How does a small protein hold on to a surface that offers both a strand's polar backbone and greasy helical side chains, with charges around the rim? That was the problem posed by this site on deoxyribose-phosphate aldolase from Silvanigrellales. All structures and binding outcomes here were computed, not measured.

Target sequence: MDSTLLKQSSTDSQIIELCQEALQNSFRAVCVPPNYVGLAKKILQNSNVKICSVAAFPLGYCSLDTKIFEIENLIQNGADEIDFVQNVTLVKNSNFSELEKEYKTIVSVAKDKLIKVILETALLSDEEIYKCSFLAALSGVHVVKTSTGFSTRGASLNDIEVIKNALSKYQNETGYYVGIKASGGIRCYQDAVSFVQAGATRLGTSGGLAIINEKENLSSY

Starting binder: QNEVLTFVFYFDADELAKVIKEGFKYVRDVLKEENLKPKMVIMIFISKETGQEYVIELDMEKN

Computed backbone of the complex, before any changes:
């Protein structure tokens, strides 16, 4: 039960409403822009609602030191969960030793906080998705997410299947589970069924009215 | 007015796909019959056997 507002144009009033609705309905979490974590904490501090925010969002190619500083700031301001965007340039240059360093350092800095990596699968080949997913699991990342919502497309069934294959290998070798979140890519309820059957446990989509009414959702996000 | 509506569904083993389909129909029928226009619908599917949750979040506002 996560309620999310990450629009660049977010306002104080919208964040307050989001948090109040989460409190009133006992949602599991809210996800807010980094600069709103403090406000969300103030509203939610006496509740069980978790606060999620994002780091290096949406482009992911800032320095590791910058990511560390942002993550530490989010935790200090009250974040319980952090979604960071990976540095896709490391992936495109096949620099997996530096990618591993990025993942492991972020997990270490986050200590007991839940860490999710956003791969941005729209930019990756199947081989790259597989390698990143397996390496993220090895490095202690708790959830692999497909998309920021700011790229050319959201999740595809193929993305989820490739991620699941990598995470199943990890689980078979270690016994540890890593979650999968799909963002976008849902046109109808059958797509939601397919994503869940492929291994996703959390789905988010725009255009829910069209989907509920069995009309084709033409949004790619 | 209801800004967010949450629906919880429980399912037996091997019934998740069926229950998701039935859940979408149920939500549609409820929104129509009660003339409800929420900003967000959250559907939570919980395995009776394992307690595993599957969450589908639908942004209902016009894109």
């Amino acid at each position: 039960m996560d309620s999310t507002l990450l629009k660049q144009s977010s306002t104080d009033s919208q964040i307050i409403e989001l948090c109040q609705e989460a409190l009133q309905n006992s949602f599991r979490a809210v996800c807010v822009p980094p600069n709103y974590v403090g406000l969300a904490k103030k509203i939610l501090q006496n509740s069980n609602v978790k606060i999620c925010s994002v780091a290096a969002f949406p482009l992911g190619y800032c320095s590791l030191d910058t990511k560390i500083f942002e993550i530490e700031n989010l935790i200090q301001n009250g974040a319980d969960e952090i979604d960071f965007v990976q540095n896709v340039t490391l992936v495109k240059n096949s620099n997996f030793s530096e990618l591993e360093k990025e993942y492991k350092t972020i997990v270490s800095v986050a200590k007991d906080k839940l860490i999710k990596v956003i791969l941005e699968t729209a930019l990756l080949s199947d081989e790259e998705i597989y390698k990143c997913s397996f390496l993220a699991a090895l490095s202690g990342v708790h959830v692999v997410k497909t998309s920021t919502g700011f790229s050319t497309r959201g999740a595809s069934l193929n993305d989820i299947e490739v991620i699941k294959n990598a995470l199943s290998k990890y689980q078979n070798e270690t016994g540890y589970y890593v979650g999968i979140k799909a963002s976008g890519g849902i046109r109808c309820y059958q797509d939601a069924v397919s994503f869940v059957q492929a291994g996703a446990t959390r789905l988010g989509t725009s255009g829910g009215l069209a989907i509920i009414n069995e009309k084709e959702n033409l949004s790619s996000y | 007015q209801n800004e967010v509506l949450t629906f919880v569904f429980y399912f037996d083993a091997d019934e998740l796909a069926k229950v998701i389909k039935e859940g979408f129909k149920y939500v549609r029928d409820v929104l129509k019959e009660e003339n409800l226009k929420p900003k967000m619908v959250i559907m939570i599917f919980i395995s009776k056997e394992t307690g595993q949750e599957y969450v589908i979040e639908l942004d209902m506002e016009k894109n």

The 63-residue minibinder laid its third strand along the target's Thr201 to Gly208, while its helix covered the target's Tyr189, Val193, Val196 and Ile212. Each candidate was built on, and compared with, the best design so far. Mutated positions belong to the binder, and their contact partners to the target.

The first candidate, N2P, changed a loop asparagine with no steady target contact. Predicted affinity went up, and the mutation was kept. Pro2 made no steady contact either, although the binder's Phe24 now reached Ala192, so the cause was unclear.

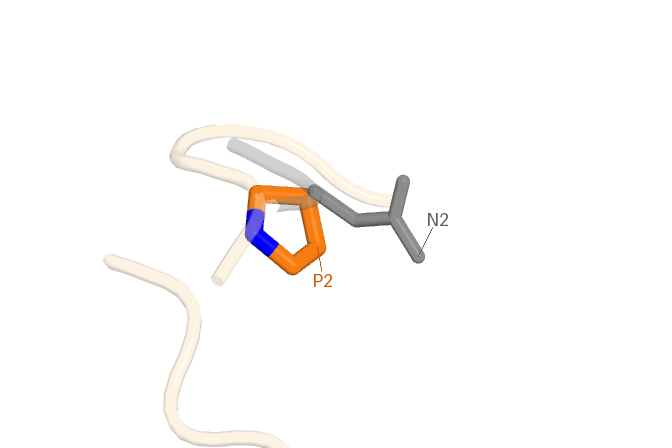
N2P, with no target residue close enough to draw; close-ups show old side chains in gray, new ones in orange and target residues in blue. These views use one predicted model apiece and draw its polar contacts as dashes; the text follows the consensus of the predictions, so the two can differ.

K21Y/D59W altered a helix lysine resting on Tyr189 and a strand aspartate whose backbone hydrogen-bonded to Thr205, Gly207 and Gly208. The model showed a large loss in affinity. Tyr21 still met Tyr189, while Trp59 pressed against Thr4, Thr205 and Ser206 and lost the Gly207 bond. Its bulk may have disturbed the strand pairing.

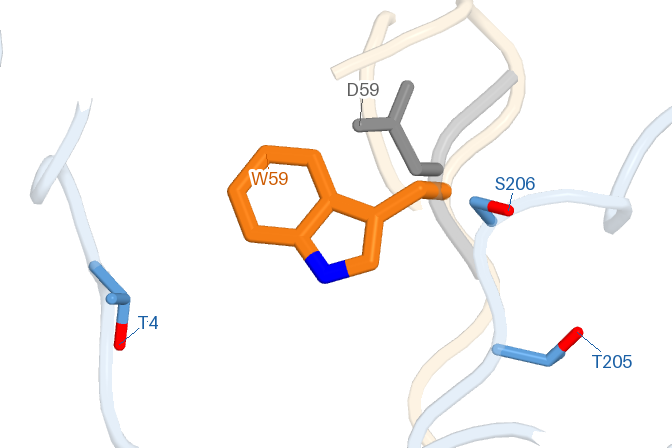
D59W beside the target's Thr4, Thr205 and Ser206.

E3P/S47D replaced a loop glutamate near the like-charged Glu17 and Glu21, and a strand serine with no steady partner. The binder was predicted to bind about as before, and neither was kept. Pro3 leaned on Glu21 and Asp47 found no partner. Removing the apparent repulsion brought no net benefit.

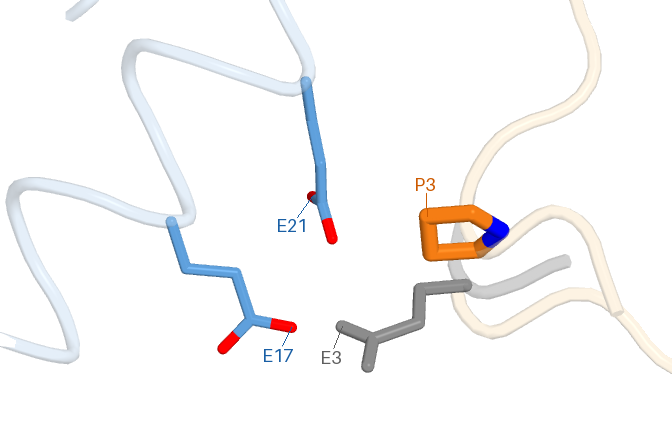
E3P with the target's Glu17 and Glu21.

Q52Y/K62W changed a strand glutamine that grazed Thr201 and a loop lysine that sat near Lys7, touched Ser206 and bonded to Gly207 through its backbone. Predicted binding was far weaker. The model could not place this binder reliably, leaving no contacts to explain the loss.

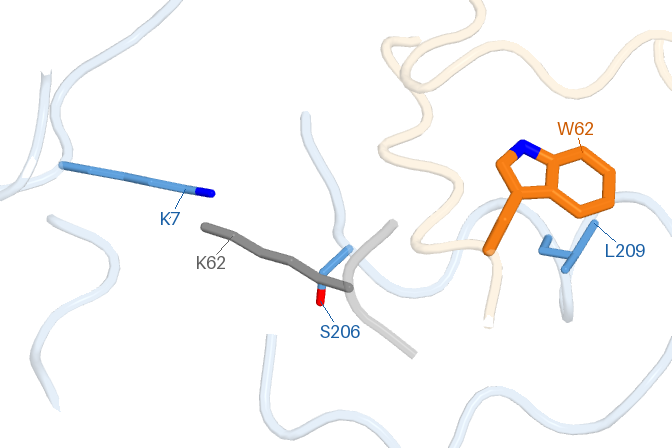
K62W laid onto the earlier design's pose, with the target's Lys7, Ser206 and Leu209.

T6Q/K62E changed that lysine again, along with a strand threonine that brushed Met1 and Phe27. The pair increased predicted affinity and was carried forward. Gln6 skimmed Phe27, and Glu62 gave up the old contacts for a light touch on Leu209. Reversing the charge near the target's Lys7 plausibly helped, but neither mutation was tested alone.

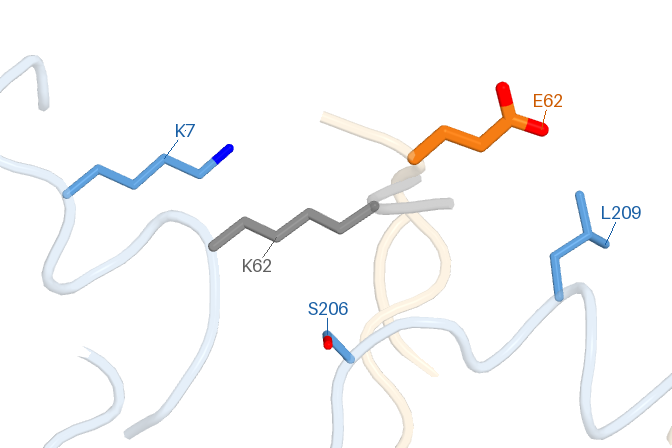
K62E with the target's Lys7, Ser206 and Leu209.

L16V/L58F resized a helix leucine lying on Val196 and a strand leucine lying on Gly208 and Ile212. Computed affinity fell sharply. Val16 hardly reached Val196 and Gln197, while Phe58 spread across Thr205, Gly208, Ile211 and Ile212. The ring may have crowded the space beside the paired strands.

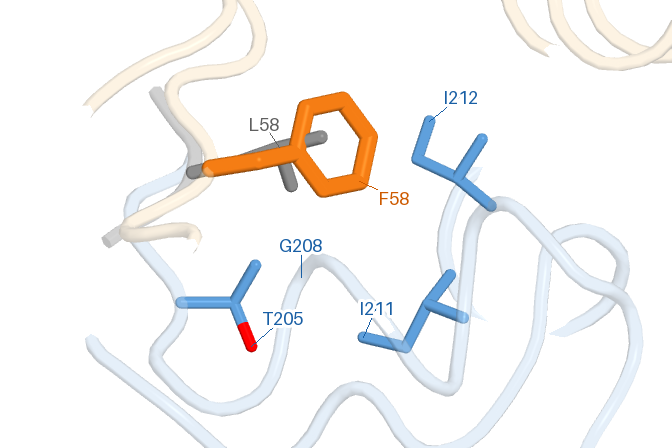
L58F among the target's Thr205, Gly208, Ile211 and Ile212.

E53K reversed the charge of a strand residue that only grazed Thr201. The prediction was a loss in affinity. Lys53 grazed the same residue, so direct contacts explained little, though a positive charge may have been unwelcome near the target's Arg28.

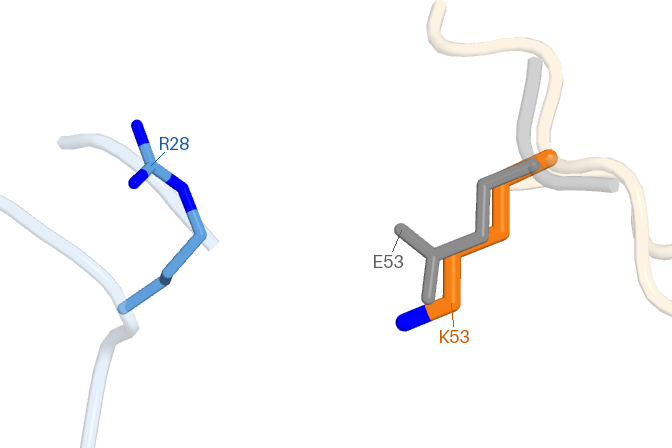
E53K and the target's Arg28.

R28I/N63F replaced the binder's helix arginine, which formed a salt bridge with Glu214 and a hydrogen bond to the Ile212 backbone, and its terminal asparagine, which brushed Lys7. The modelled binder held on far more loosely. Ile28 still touched Ile212 but could make neither polar bond, a likely cost, and Phe63 found no steady partner.

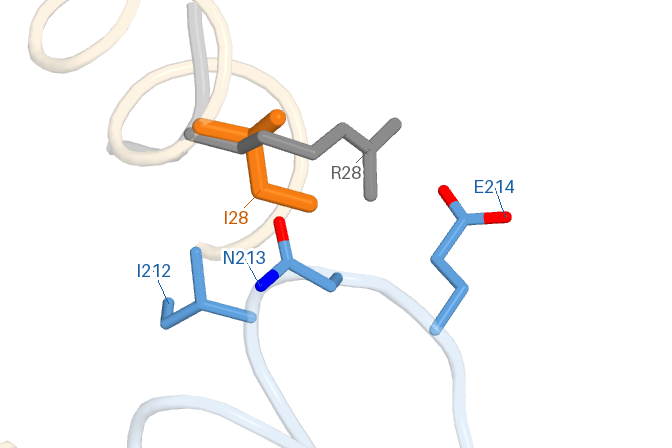
R28I with the target's Ile212, Asn213 and Glu214.

D12S/V55I changed a loop aspartate away from the interface and a strand valine that rested on Arg202 and paired with Thr201 and Leu203. Predicted binding was about as strong as before, and the pair was dropped. Ser12 stayed out of contact, while Ile55 kept the valine's interactions and added Met1. Both side chains are beta-branched and suit strands, which may explain the tolerance.

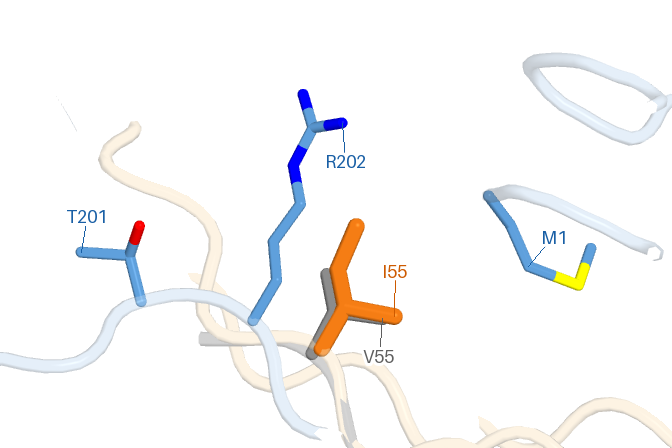
V55I with the target's Met1, Thr201 and Arg202.

L16W enlarged the leucine on Val196. This decreased predicted affinity. Trp16 reached Gln197 as well as Val196, but the extra contact did not pay, perhaps because the indole was too bulky for this spot.

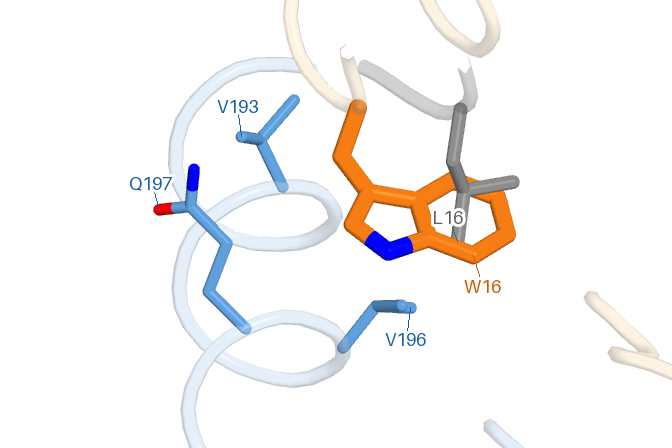
L16W beside the target's Val193, Val196 and Gln197.

P2N restored the original asparagine in place of a proline that by now skimmed Glu21. Predicted affinity held roughly steady, so Pro2 stayed. Asn2 skimmed Glu21 too, suggesting that the proline's earlier advantage was fragile or depended on the surrounding sequence.

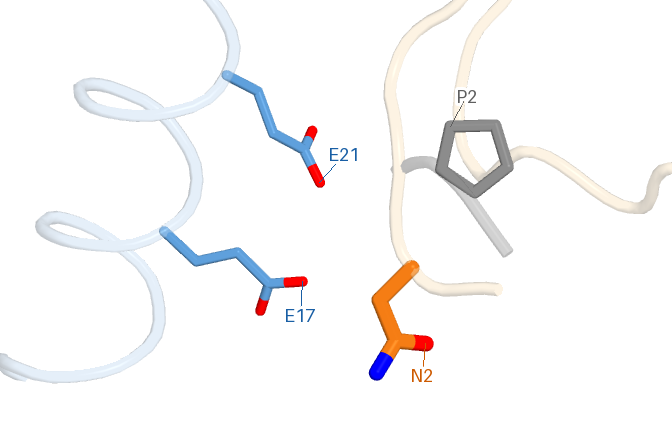
P2N with the target's Glu17 and Glu21, the old binder laid onto the new pose.

L16F/E57N changed the leucine on Val196 and a strand glutamate that paired with Leu203 and Thr205 near the like-charged Asp2. The model showed a steep loss in affinity. Phe16 still met Val196, and Asn57 kept the pairing and bonded to the Asp2 backbone, but the binder's Glu61 lost its salt bridge to Lys7. Either that loss or another aromatic at position 16 could have contributed.

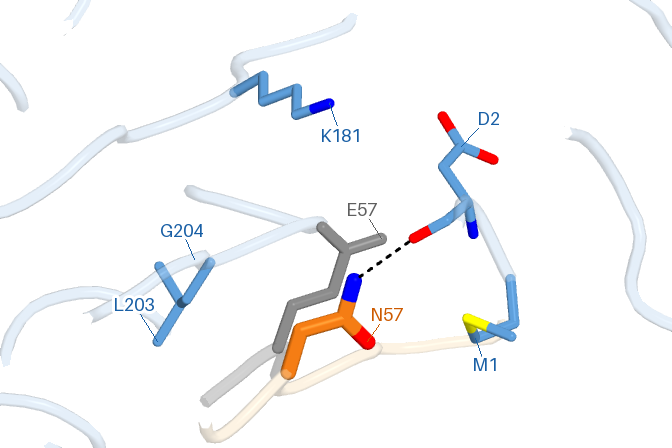
E57N among the target's Met1, Asp2, Lys181, Leu203 and Gly204.

V27M/E62M put methionines in place of a helix valine on Ile212 and the loop glutamate near Leu209. The variant was predicted to bind much more loosely. Both methionines met those same partners, but the binder's Phe24 lost Ile212 and its Arg28 lost the Glu214 salt bridge. The longer side chain at 27 may have nudged the helix aside.

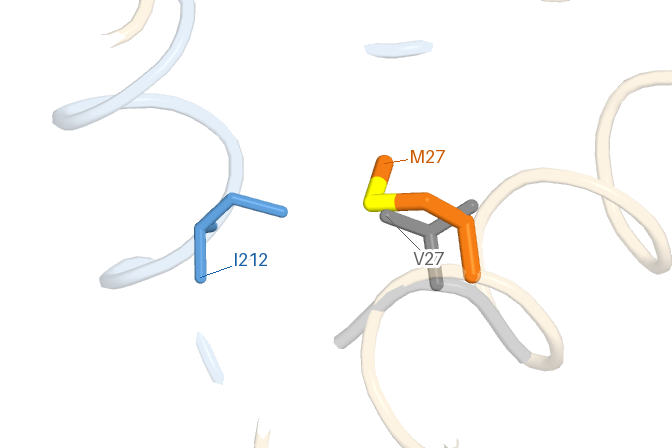
V27M against the target's Ile212.

N63H swapped the terminal asparagine that brushed Lys7. Computed binding was about as strong as before, and the change was not kept. His63 made the same glancing contact, as might be expected at a loose chain end.

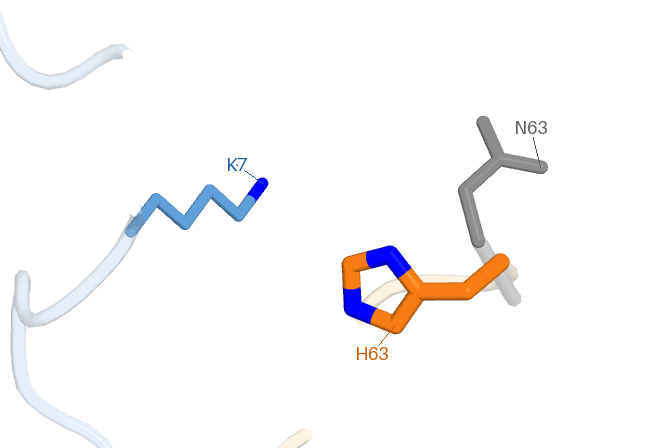
N63H near the target's Lys7.

L16I/K25D changed the leucine on Val196 and a helix lysine with no steady partner. Together they increased predicted affinity, and both were kept. Ile16 touched Val196 only lightly, and Asp25 sat near the like-charged Glu214. These contacts did not explain the gain, and neither mutation could be credited alone.

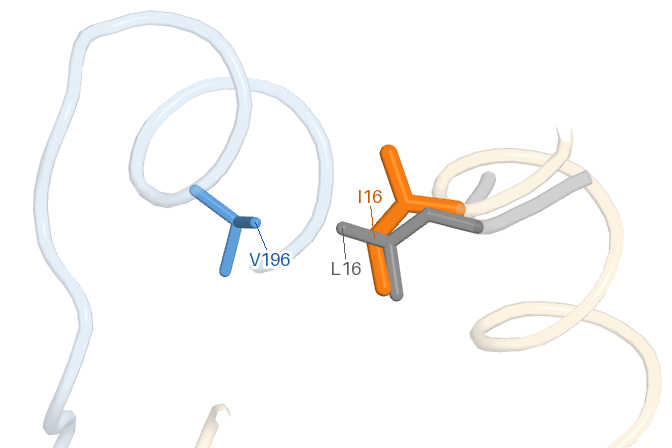
L16I beside the target's Val196.

K21L/V55A replaced the lysine on Tyr189 and the strand valine on Arg202. Predicted affinity went down. Leu21 added Val193, while Ala55 kept its backbone bonds and touched Met1 but lost Arg202. The binder's Arg28 also lost its hydrogen bond to Ile212. Alanine's weaker preference for strands may have played a part.

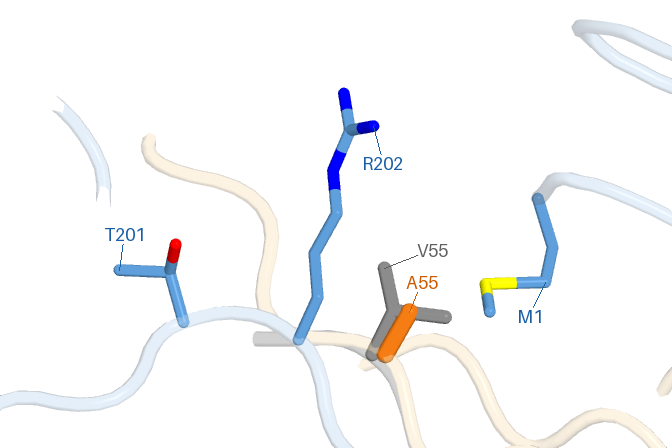
V55A with the target's Met1, Thr201 and Arg202.

R28M removed the binder's arginine that bonded to Glu214 and the Ile212 backbone. The prediction was a loss in affinity. Met28 still lay against Ile212 but made neither bond. With no accompanying mutation, this was the clearest sign that the arginine's charged tip mattered.

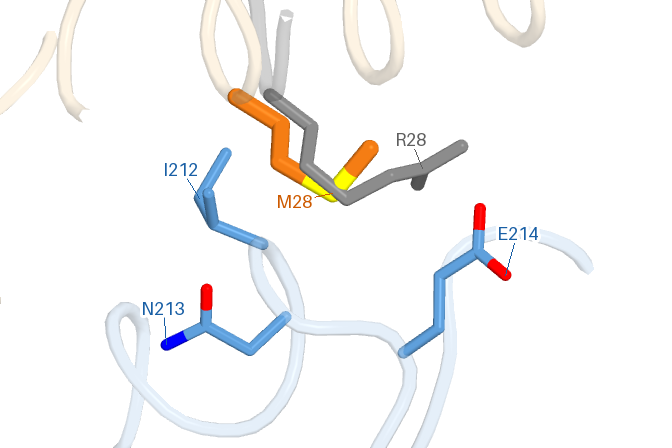
R28M with the target's Ile212, Asn213 and Glu214.

The best design overall came from the L16I/K25D candidate and carried N2P/T6Q/L16I/K25D/K62E. It was predicted to bind far better than the starting binder, with a confidently modelled interface.

Final binder: QPEVLQFVFYFDADEIAKVIKEGFDYVRDVLKEENLKPKMVIMIFISKETGQEYVIELDMEEN

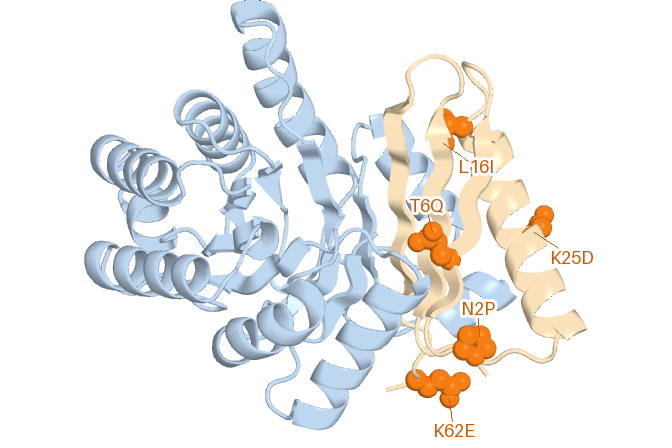
The final complex, with the target in pale blue, the binder in pale orange and side chains that differ from the start as orange spheres.

For this target, the predictions favored a binder strand whose backbone at Val55, Glu57 and Asp59 paired with the target's Thr201 to Gly208. Valine or isoleucine suited position 55, while candidates with aromatics at 58 or 59 fared badly, though always alongside another mutation. Hydrophobic side chains covered the target's helices: the binder's Ile20 and Tyr54 met Val196, its Phe24 met Tyr189 and Ile211, and its Phe24, Val27, Leu58 and Met60 surrounded Ile212. Position 16 did best with leucine or isoleucine.

At the rim, the predictions favored arginine at binder position 28 facing the target's Glu214, glutamate rather than lysine at 53, and, more tentatively, an acidic tail near the target's Lys7. They argued against trading that arginine for a hydrophobic residue, or adding bulk simply to touch more of the target.